The target is the YokE-like PH domain-containing protein from Listeria.

Target sequence: MYETMIAKAGARELLGMNTSLIYGSFSYRIEGELMELDGLWISNEDAFIFYLENEEIYLLKKFAYEEIQILEQKISIVSMTKKLILKFKNKESYTLLVANGEAKVFANSVNERIQKVSQD

Starting antibody Fv, numbered sequentially along each chain: VH: QVQLVQSGAEVKKPGASVKVSCKGSGYTFTDYIIHWVRQAPGQRLEWIGEIDTESGDTYYNQKFKGRVTLTVDISASTAYMELSSLRSEDTAVYYCARRPKRDSSLGAKEVWGQGTLVTVSS VL: DVVMTQSPLSLPVTPGEPASISCRSSQSLQYDPNSQNLNWYLQKPGQSPQLLIYGVEILISGVPDRFSGSGSGTDFTLKISRVEAEDVGVYYCMQIFKKPRTFGQGTKVEIK

Here is the predicted structure of the unmutated complex.
């Protein structure tokens, strides 16, 4: 699953030498129901991406670093789930449930890129 | 091989009724909502209503003002749309389509029937 | 009822060029920022409609990635980055926010 999706992302030219990634969730609300999608969160120099491809659907959602405030690791003493909170400058946020990969390393990499864009 | 196969074309006079069937195969019929859409010649698609195949619960577009009845026969995996008091304006191709009931990721499993032409003429 | 308005209604294109179709709703299709309550359909000549894009931006498997969807609130867009001959037909948006479900007028895409 994880390795297969990384291979597909490579075939889509979404990866590079300085790409950081995790496997985790993204949620939409469609027809009143919460739709939880599991895919790759990919960060590189140009883009922050959620990517999912399976036998039913394809989703490639790009986020501009300029619109992101911070990617925070959620501190929870009762939760066994790794969580990141993606906060936007417009006050919107997404919760990312991390299934594979190093959540803190990914967050640090993304936040370095956010800071670089804000200084330029 | 998921399929929805509809009944054949119908020619009707004003004031009559028509009943179009929609048989599902290749999937668990009661996992899906069946909805009905029509398209008059040269016009946009128009939503008629939907039926929950397990409970029989329906929701109708009020434009049809009680002229439409949606039913299912679970044992035959078949949905029906009956339209009464037909008018010339009801001349259209009528489609059935399935839609997942609960799993939003399964919205991608929408499948349409081939369409049924209903012609209403005097 | 929610009124859906498409533009343009006719879109002749040269193969290989981009195309863009607009869909506007009479009211917001969102209860919250993550609401994604619009589908795109293609009806090829002589065929039933087929779902291309579910929930604004999710492509159905088998749909080429030259197709994309975007938008929020009342304004939604379908783009084809490079039109091919197989892309001809009538494109419809449909809101899935309220019942009755309602479609736009359709945009006829054809090769010029």
């Amino acid at each position: 699953m994880y390795e297969t999706m990384i291979a597909k992302a490579g075939a889509r030219e979404l990866l590079g030498m300085n790409t950081s990634l995790i496997y985790g969730s993204f949620s939409y609300r469609i027809e009143g129901e919460l739709m939880e999608l599991d895919g790759l969160w990919i960060s590189n120099e140009d883009a922050f991406i959620f990517y999912l491809e399976n036998e039913e659907i394809y989703l490639l959602k790009k986020f501009a670093y300029e619109e992101i405030q911070i990617l925070e690791q959620k501190i929870s003493i009762v939760s066994m789930t790794k969580k990141l909170i993606l906060k936007f400058k417009n006050k919107e946020s997404y919760t990312l449930l991390v299934a594979n990969g190093e959540a803190k390393v990914f967050a640090n990499s993304v936040n370095e890129r956010i800071q670089k864009v804000s200084q330029d | 091989q998921v399929q929805l196969v509809q009944s054949g074309a119908e020619v009707k006079k004003p004031g009559a009724s028509v009943k179009v069937s929609c048989k599902g195969s290749g999937y668990t019929f009661t996992d899906y909502i069946i909805h009905w859409v029509r398209q008059a010649p040269g016009q946009r698609l128009e939503w008629i209503g939907e039926i929950d195949t397990e409970s029989g619960d329906t929701y109708y577009n009020q434009k049809f003002k009680g002229r439409v009845t949606l039913t299912v026969d679970i044992s035959a995996s078949t949905a029906y749309m009956e339209l009464s008091s037909l008018r010339s304006e009801d001349t259209a191709v009528y489609y059935c389509a399935r839609r997942p009931k609960r799993d939003s990721s399964l919205g991608a499993k929408e499948v349409w029937g081939q369409g049924t032409l209903v012609t209403v003429s005097s | 009822d929610v009124v859906m308005t498409q533009s343009p209604l006719s879109l002749p294109v040269t193969p290989g060029e981009p195309a863009s179709i607009s869909c506007r709703s009479s009211q917001s299709l969102q209860y919250d920022p993550n609401s994604q309550n619009l589908n795109w359909y293609l009806q090829k000549p002589g065929q039933s409609p087929q779902l291309l894009i579910y929930g604004v931006e999710i492509l159905i498997s088998g749909v080429p990635d030259r197709f994309s969807g975007s938008g929020s609130g009342t304004d939604f867009t379908l783009k084809i980055s490079r039109v091919e001959a197989e892309d001809v037909g009538v494109y419809y948006c449909m809101q899935i926010f309220k019942k009755p479900r309602t479609f736009g007028q359709g945009t006829k895409v054809e090769i010029k």

All structures and effects described here are model-based predictions, untested by experiment.

The first step, heavy-chain D103P, gave a predicted gain and became the running best. In CDR-H3, aspartate had only grazed target Glu33, whereas proline nestled against target Ile30, Glu33 and Met35. A nonpolar ring probably suited this partly hydrophobic patch better than a second negative charge.

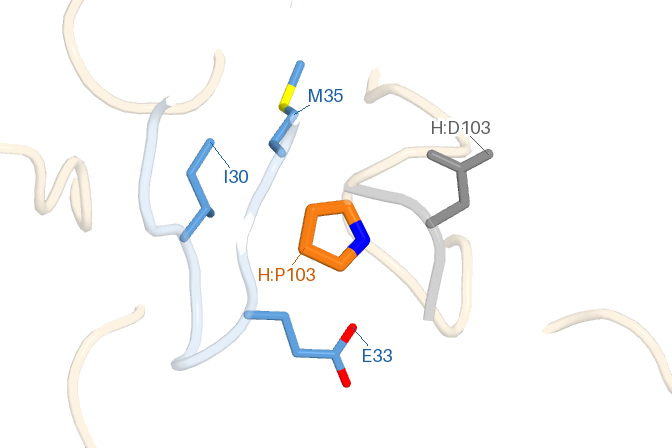
Heavy-chain D103P with target Ile30, Glu33 and Met35 (old side chain gray, new orange, target blue). Here and below, any dashes link polar atoms that lie close in one sampled model; the discussion ignores those that don't recur across predictions.

Heavy-chain R99N + light-chain I58V was disfavored by the calculation and discarded. Asparagine gave up the CDR-H3 salt bridge to target Glu31. In CDR-L2, valine still met target Tyr28, Ile57 and Leu59 but no longer reached Met35. Either shortening could have been responsible.

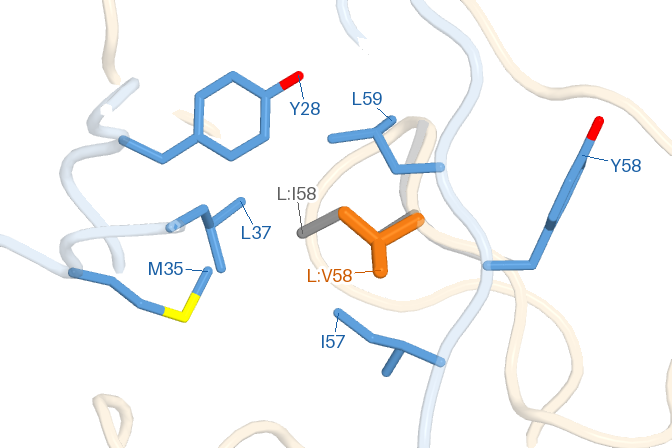
Light-chain I58V with target Tyr28, Met35, Ile57 and Leu59.

Heavy-chain R99V + light-chain D32I brought a large predicted loss. The original residues had formed salt bridges with target Glu31 and Arg29, respectively, which hydrophobic replacements could not supply. The variant could not be placed reliably on the target, so its contacts remained uncertain.

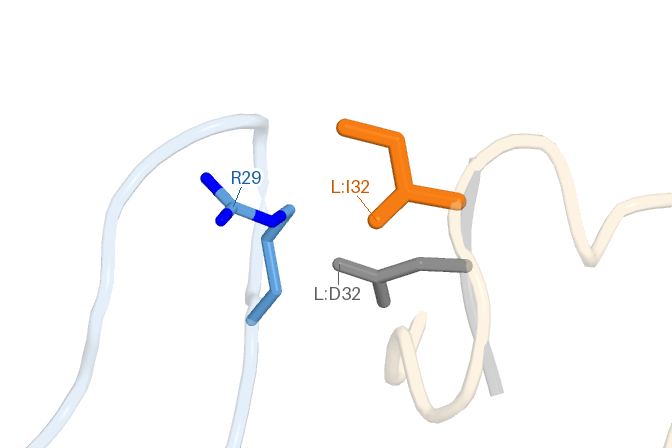
Light-chain D32I, superposed on the earlier pose, with target Arg29.

Light-chain Q36R + K98E was predicted to be beneficial and was carried forward. In CDR-L1, Arg36 kept the backbone hydrogen bond to target Arg29 and the packing against Tyr28 and Ile30, while exchanging a hydrogen bond to target Tyr28 for one to Tyr94. It also lay near the like-charged target Lys61, and CDR-L3 position 98 made no lasting contact before or after. The contacts did not clearly explain the gain.

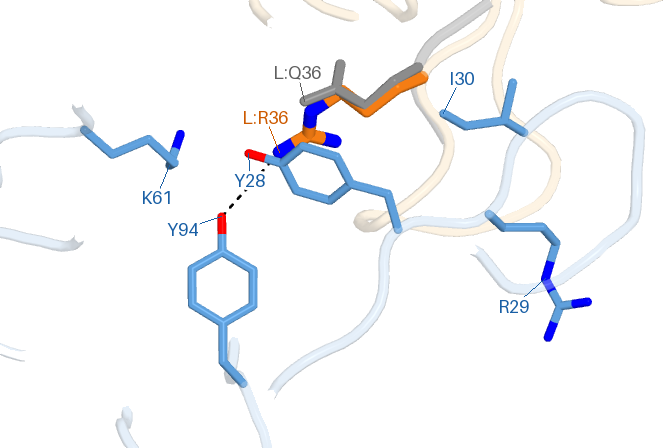
Light-chain Q36R with target Tyr28, Arg29, Ile30, Lys61 and Tyr94.

With heavy-chain P103I + light-chain L59F, predicted affinity was lower than for the running best. Isoleucine touched target Glu31 instead of Ile30, and neighboring heavy-chain Arg102 lost its salt bridge to target Glu33. Phenylalanine in CDR-L2 preserved leucine's contacts with target Tyr58. Proline may have held its loop in a useful shape, though the two swaps were not separated.

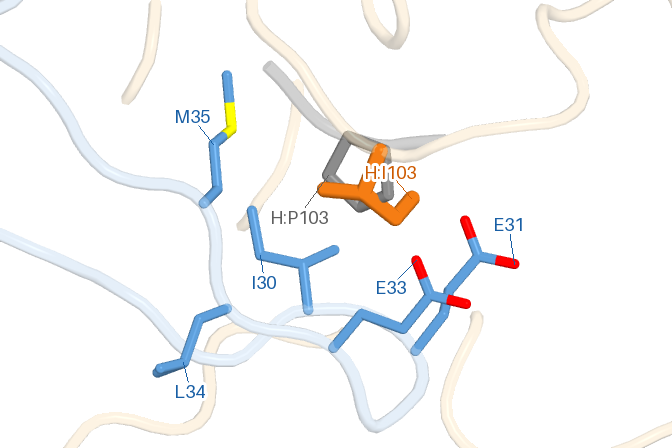
Heavy-chain P103I with target Ile30, Glu31, Glu33 and Met35.

Heavy-chain S105R was predicted to be neutral and was not kept. The CDR-H3 serine had brushed several target residues, including Glu36 and Glu56, but arginine found no steady partner despite these nearby acids.

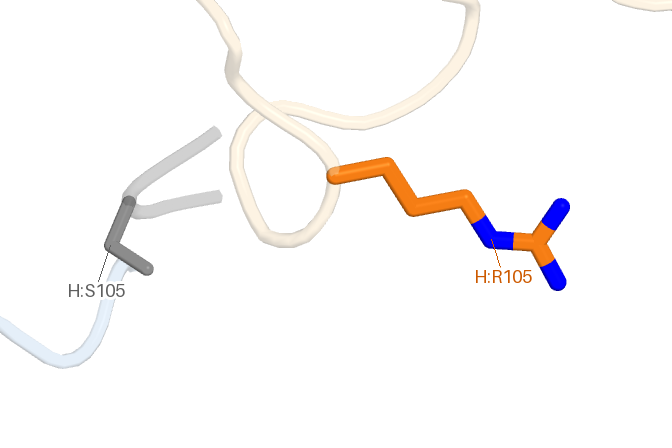
Heavy-chain S105R, with the old binder superposed on the new pose.

The calculation favored heavy-chain L106G + A108R, and both CDR-H3 swaps joined the running best. Position 106 stayed marginal to target Glu56. Arg108 rested against target Ile57, which alanine had scarcely reached, and its backbone hydrogen-bonded to target Glu56, as did that of heavy-chain Gly107. Light-chain Tyr54 gained a hydrogen bond to target Glu31, while heavy-chain Lys109 surrendered its packing and salt bridge with target Glu56. The loop seemed to have resettled, perhaps helped by glycine's flexibility.

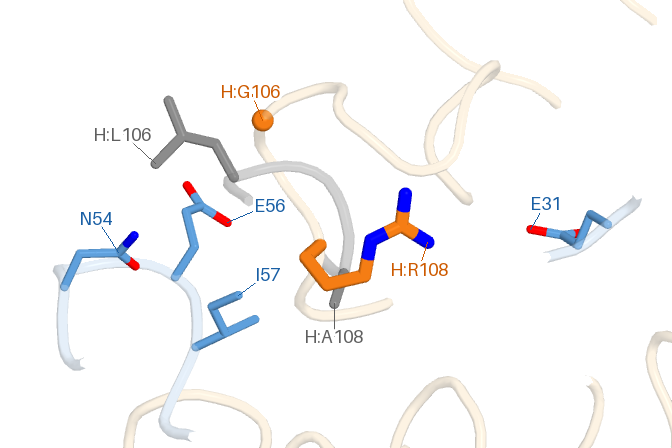
Heavy-chain L106G + A108R with target Glu31, Asn54, Glu56 and Ile57.

Light-chain R36W + L59N was predicted to be deleterious and was dropped. Tryptophan added contacts with target Phe26 and Lys61, and asparagine retained those with target Tyr58. However, light-chain Glu57 lost its hold on target Tyr28, and heavy-chain Arg108 its backbone bond to target Glu56. The bulky ring may have won its contacts at a neighbor's expense.

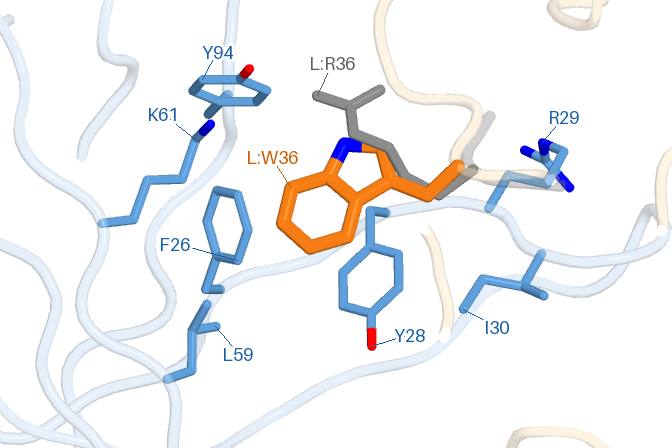
Light-chain R36W with target Phe26, Tyr28, Ile30 and Lys61.

Heavy-chain R102H + light-chain L59I left predicted affinity about the same, so the running best stood. Histidine replaced the CDR-H3 salt bridge to target Glu33 with a hydrogen bond and packing, apparently a fair exchange. Isoleucine still lay against target Tyr58 and kept the bond between their backbones, which needs no particular side chain.

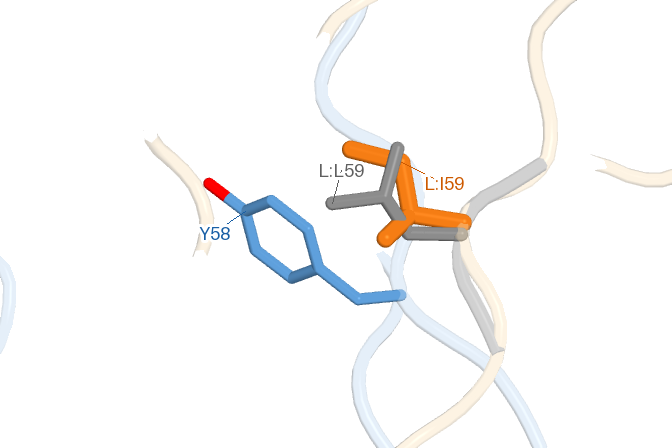
Light-chain L59I with target Tyr58.

The next step, heavy-chain R108Q + light-chain I96T, produced a predicted loss. Glutamine still engaged target Glu56 and Ile57, and threonine in CDR-L3 still touched target Glu31. Yet the hydrogen bonds from heavy-chain Gly107 to target Glu56 and from light-chain Tyr54 to target Glu31 disappeared, and light-chain Arg36 left target Ile30. The cost plausibly lay in this surrounding network.

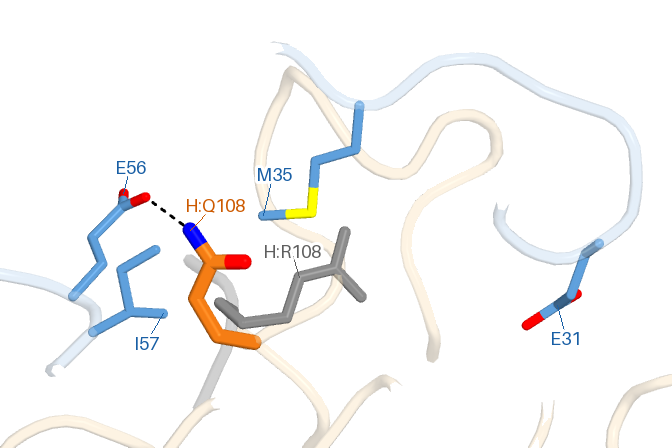
Heavy-chain R108Q with target Glu31, Met35, Glu56 and Ile57.

Light-chain S61K was neutral in the calculation and was set aside. This CDR-L2 swap traded a hydrogen bond to the backbone of target Glu55 for packing against that residue. Contacts with target Glu56 persisted, but lysine formed a salt bridge with neither acid.

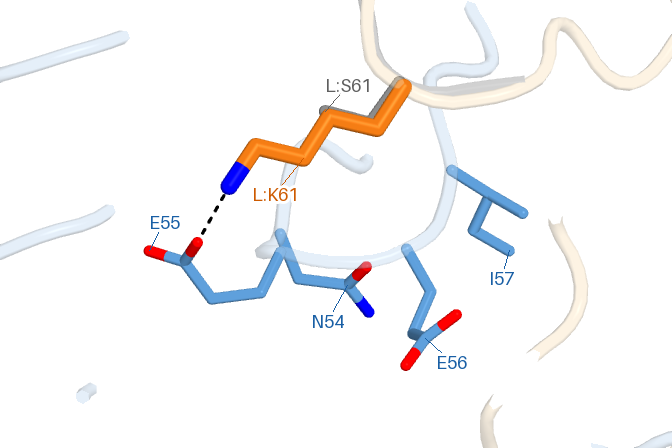
Light-chain S61K with target Asn54, Glu55, Glu56 and Ile57.

For light-chain I96F, predicted affinity was far lower. Phenylalanine reached target Ile30 as well as Glu31, but light-chain Arg36 lost its contact with that isoleucine. Heavy-chain Arg108 shifted from target Ile57 to Met35 and exchanged its backbone bond to target Glu56 for a salt bridge. The ring was probably too large to fit without disturbing adjacent loops.

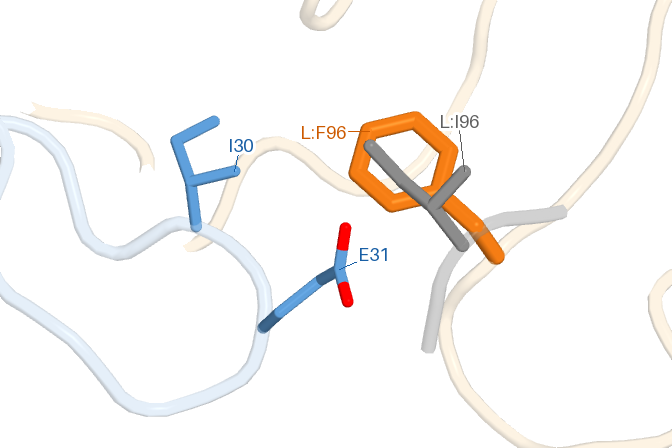
Light-chain I96F with target Ile30 and Glu31.

Light-chain Y54N + L59F was strongly disfavored by the calculation. The framework tyrosine had covered target Ile30 and Met35 and hydrogen-bonded to Glu31, whereas asparagine hardly reached the hydrophobic pair. Heavy-chain Gly107 and Arg108 also lost their backbone bonds to target Glu56. Removing the tyrosine seemed the likelier cause, since phenylalanine kept the contacts with target Tyr58, although L59F had also been part of an earlier predicted loss.

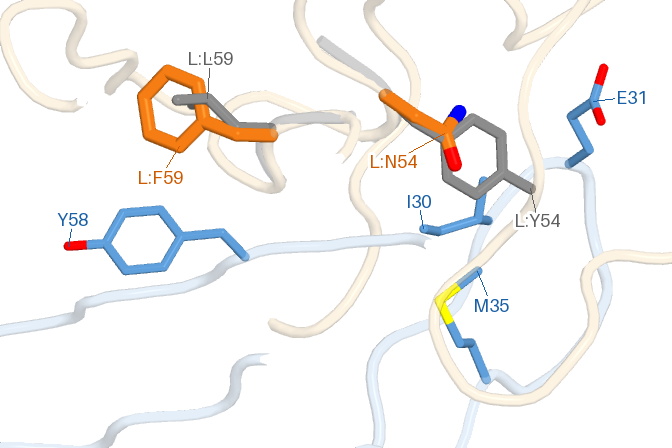
Light-chain Y54N + L59F with target Ile30, Glu31, Met35 and Tyr58.

Light-chain N34L + N37D made little predicted difference and was not adopted. Both CDR-L1 positions kept their hydrogen bonds to the target backbone, at Arg29 and Glu31, and added packing against target Tyr28 and Ile30, respectively. Any benefit may have been offset by the lost bond between light-chain Tyr54 and target Glu31.

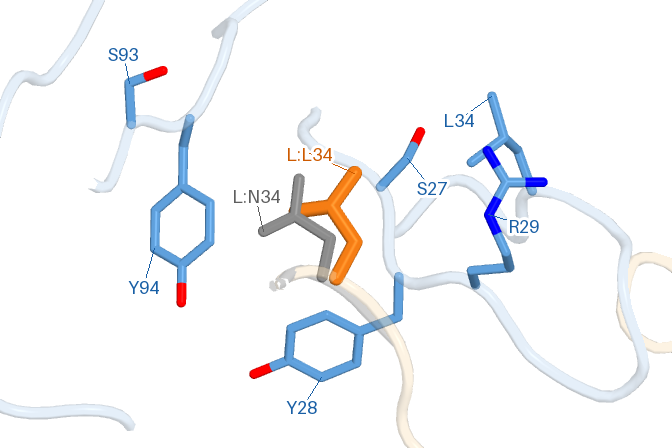
Light-chain N34L with target Tyr28, Arg29 and Tyr94.

Heavy-chain S104T + K109F was predicted to be strongly deleterious. Both CDR-H3 residues had made only glancing contacts. Threonine now pressed against target Ile30 and Ile57, while phenylalanine had no stable partner. Heavy-chain Arg108 lost its contacts with target Glu56 and Ile57, and light-chain Tyr54 its bond to target Glu31, suggesting an unfavorable rearrangement of the loop.

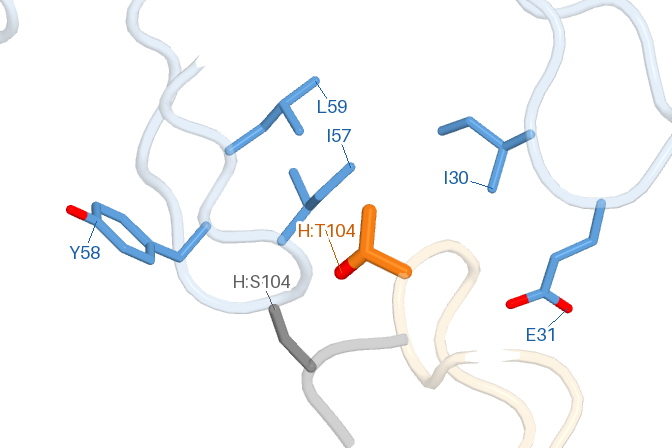
Heavy-chain S104T with target Ile30, Glu31 and Ile57, the old binder superposed on the new pose.

Light-chain R101S was predicted to be neutral, leaving the running best unchanged. It removed a CDR-L3 salt bridge to target Glu31, which was perhaps dispensable because heavy-chain Arg99 also paired with that acid.

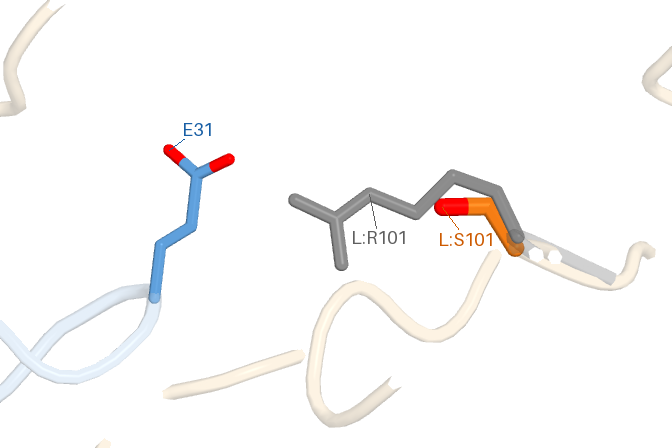
Light-chain R101S with target Glu31.

The overall best design combined heavy-chain D103P + L106G + A108R with light-chain Q36R + K98E. It showed a large predicted gain over the start, and its interface was modelled with confidence.

Final sequence: VH: QVQLVQSGAEVKKPGASVKVSCKGSGYTFTDYIIHWVRQAPGQRLEWIGEIDTESGDTYYNQKFKGRVTLTVDISASTAYMELSSLRSEDTAVYYCARRPKRPSSGGRKEVWGQGTLVTVSS VL: DVVMTQSPLSLPVTPGEPASISCRSSQSLQYDPNSRNLNWYLQKPGQSPQLLIYGVEILISGVPDRFSGSGSGTDFTLKISRVEAEDVGVYYCMQIFEKPRTFGQGTKVEIK

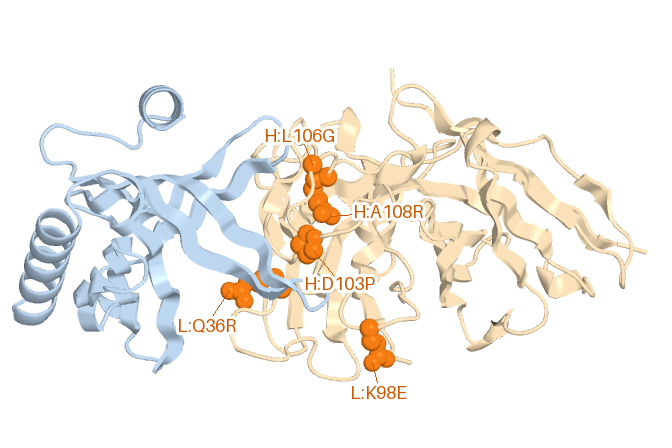
The whole final complex, with the target pale blue, the binder pale orange and side chains that differ from the start as orange spheres.

Taken together, the predictions favored well-fitted nonpolar cover for target Tyr28, Ile30, Met35 and Ile57: proline at heavy-chain 103, tyrosine at light-chain 54 and isoleucine at light-chain 58. Around this patch they favored complementary charges, with heavy-chain Arg99 facing target Glu31 and light-chain Asp32 facing target Arg29. They also preferred arginine at light-chain 36, and a CDR-H3 with Gly106 and Arg108 that offered its backbone to target Glu56. Most of these preferences were inferred from paired swaps.

Light-chain positions 34, 59 and 61 bonded backbone to backbone with the target and tolerated some side-chain changes. The calculations argued against aromatic bulk at light-chain 96, where isoleucine fitted, and less certainly at light-chain 36. They gave no reward for merely placing a positive charge near target acids, and tended to penalize extra packing that came at the cost of the CDR-H3 backbone's hydrogen bonding to target Glu56.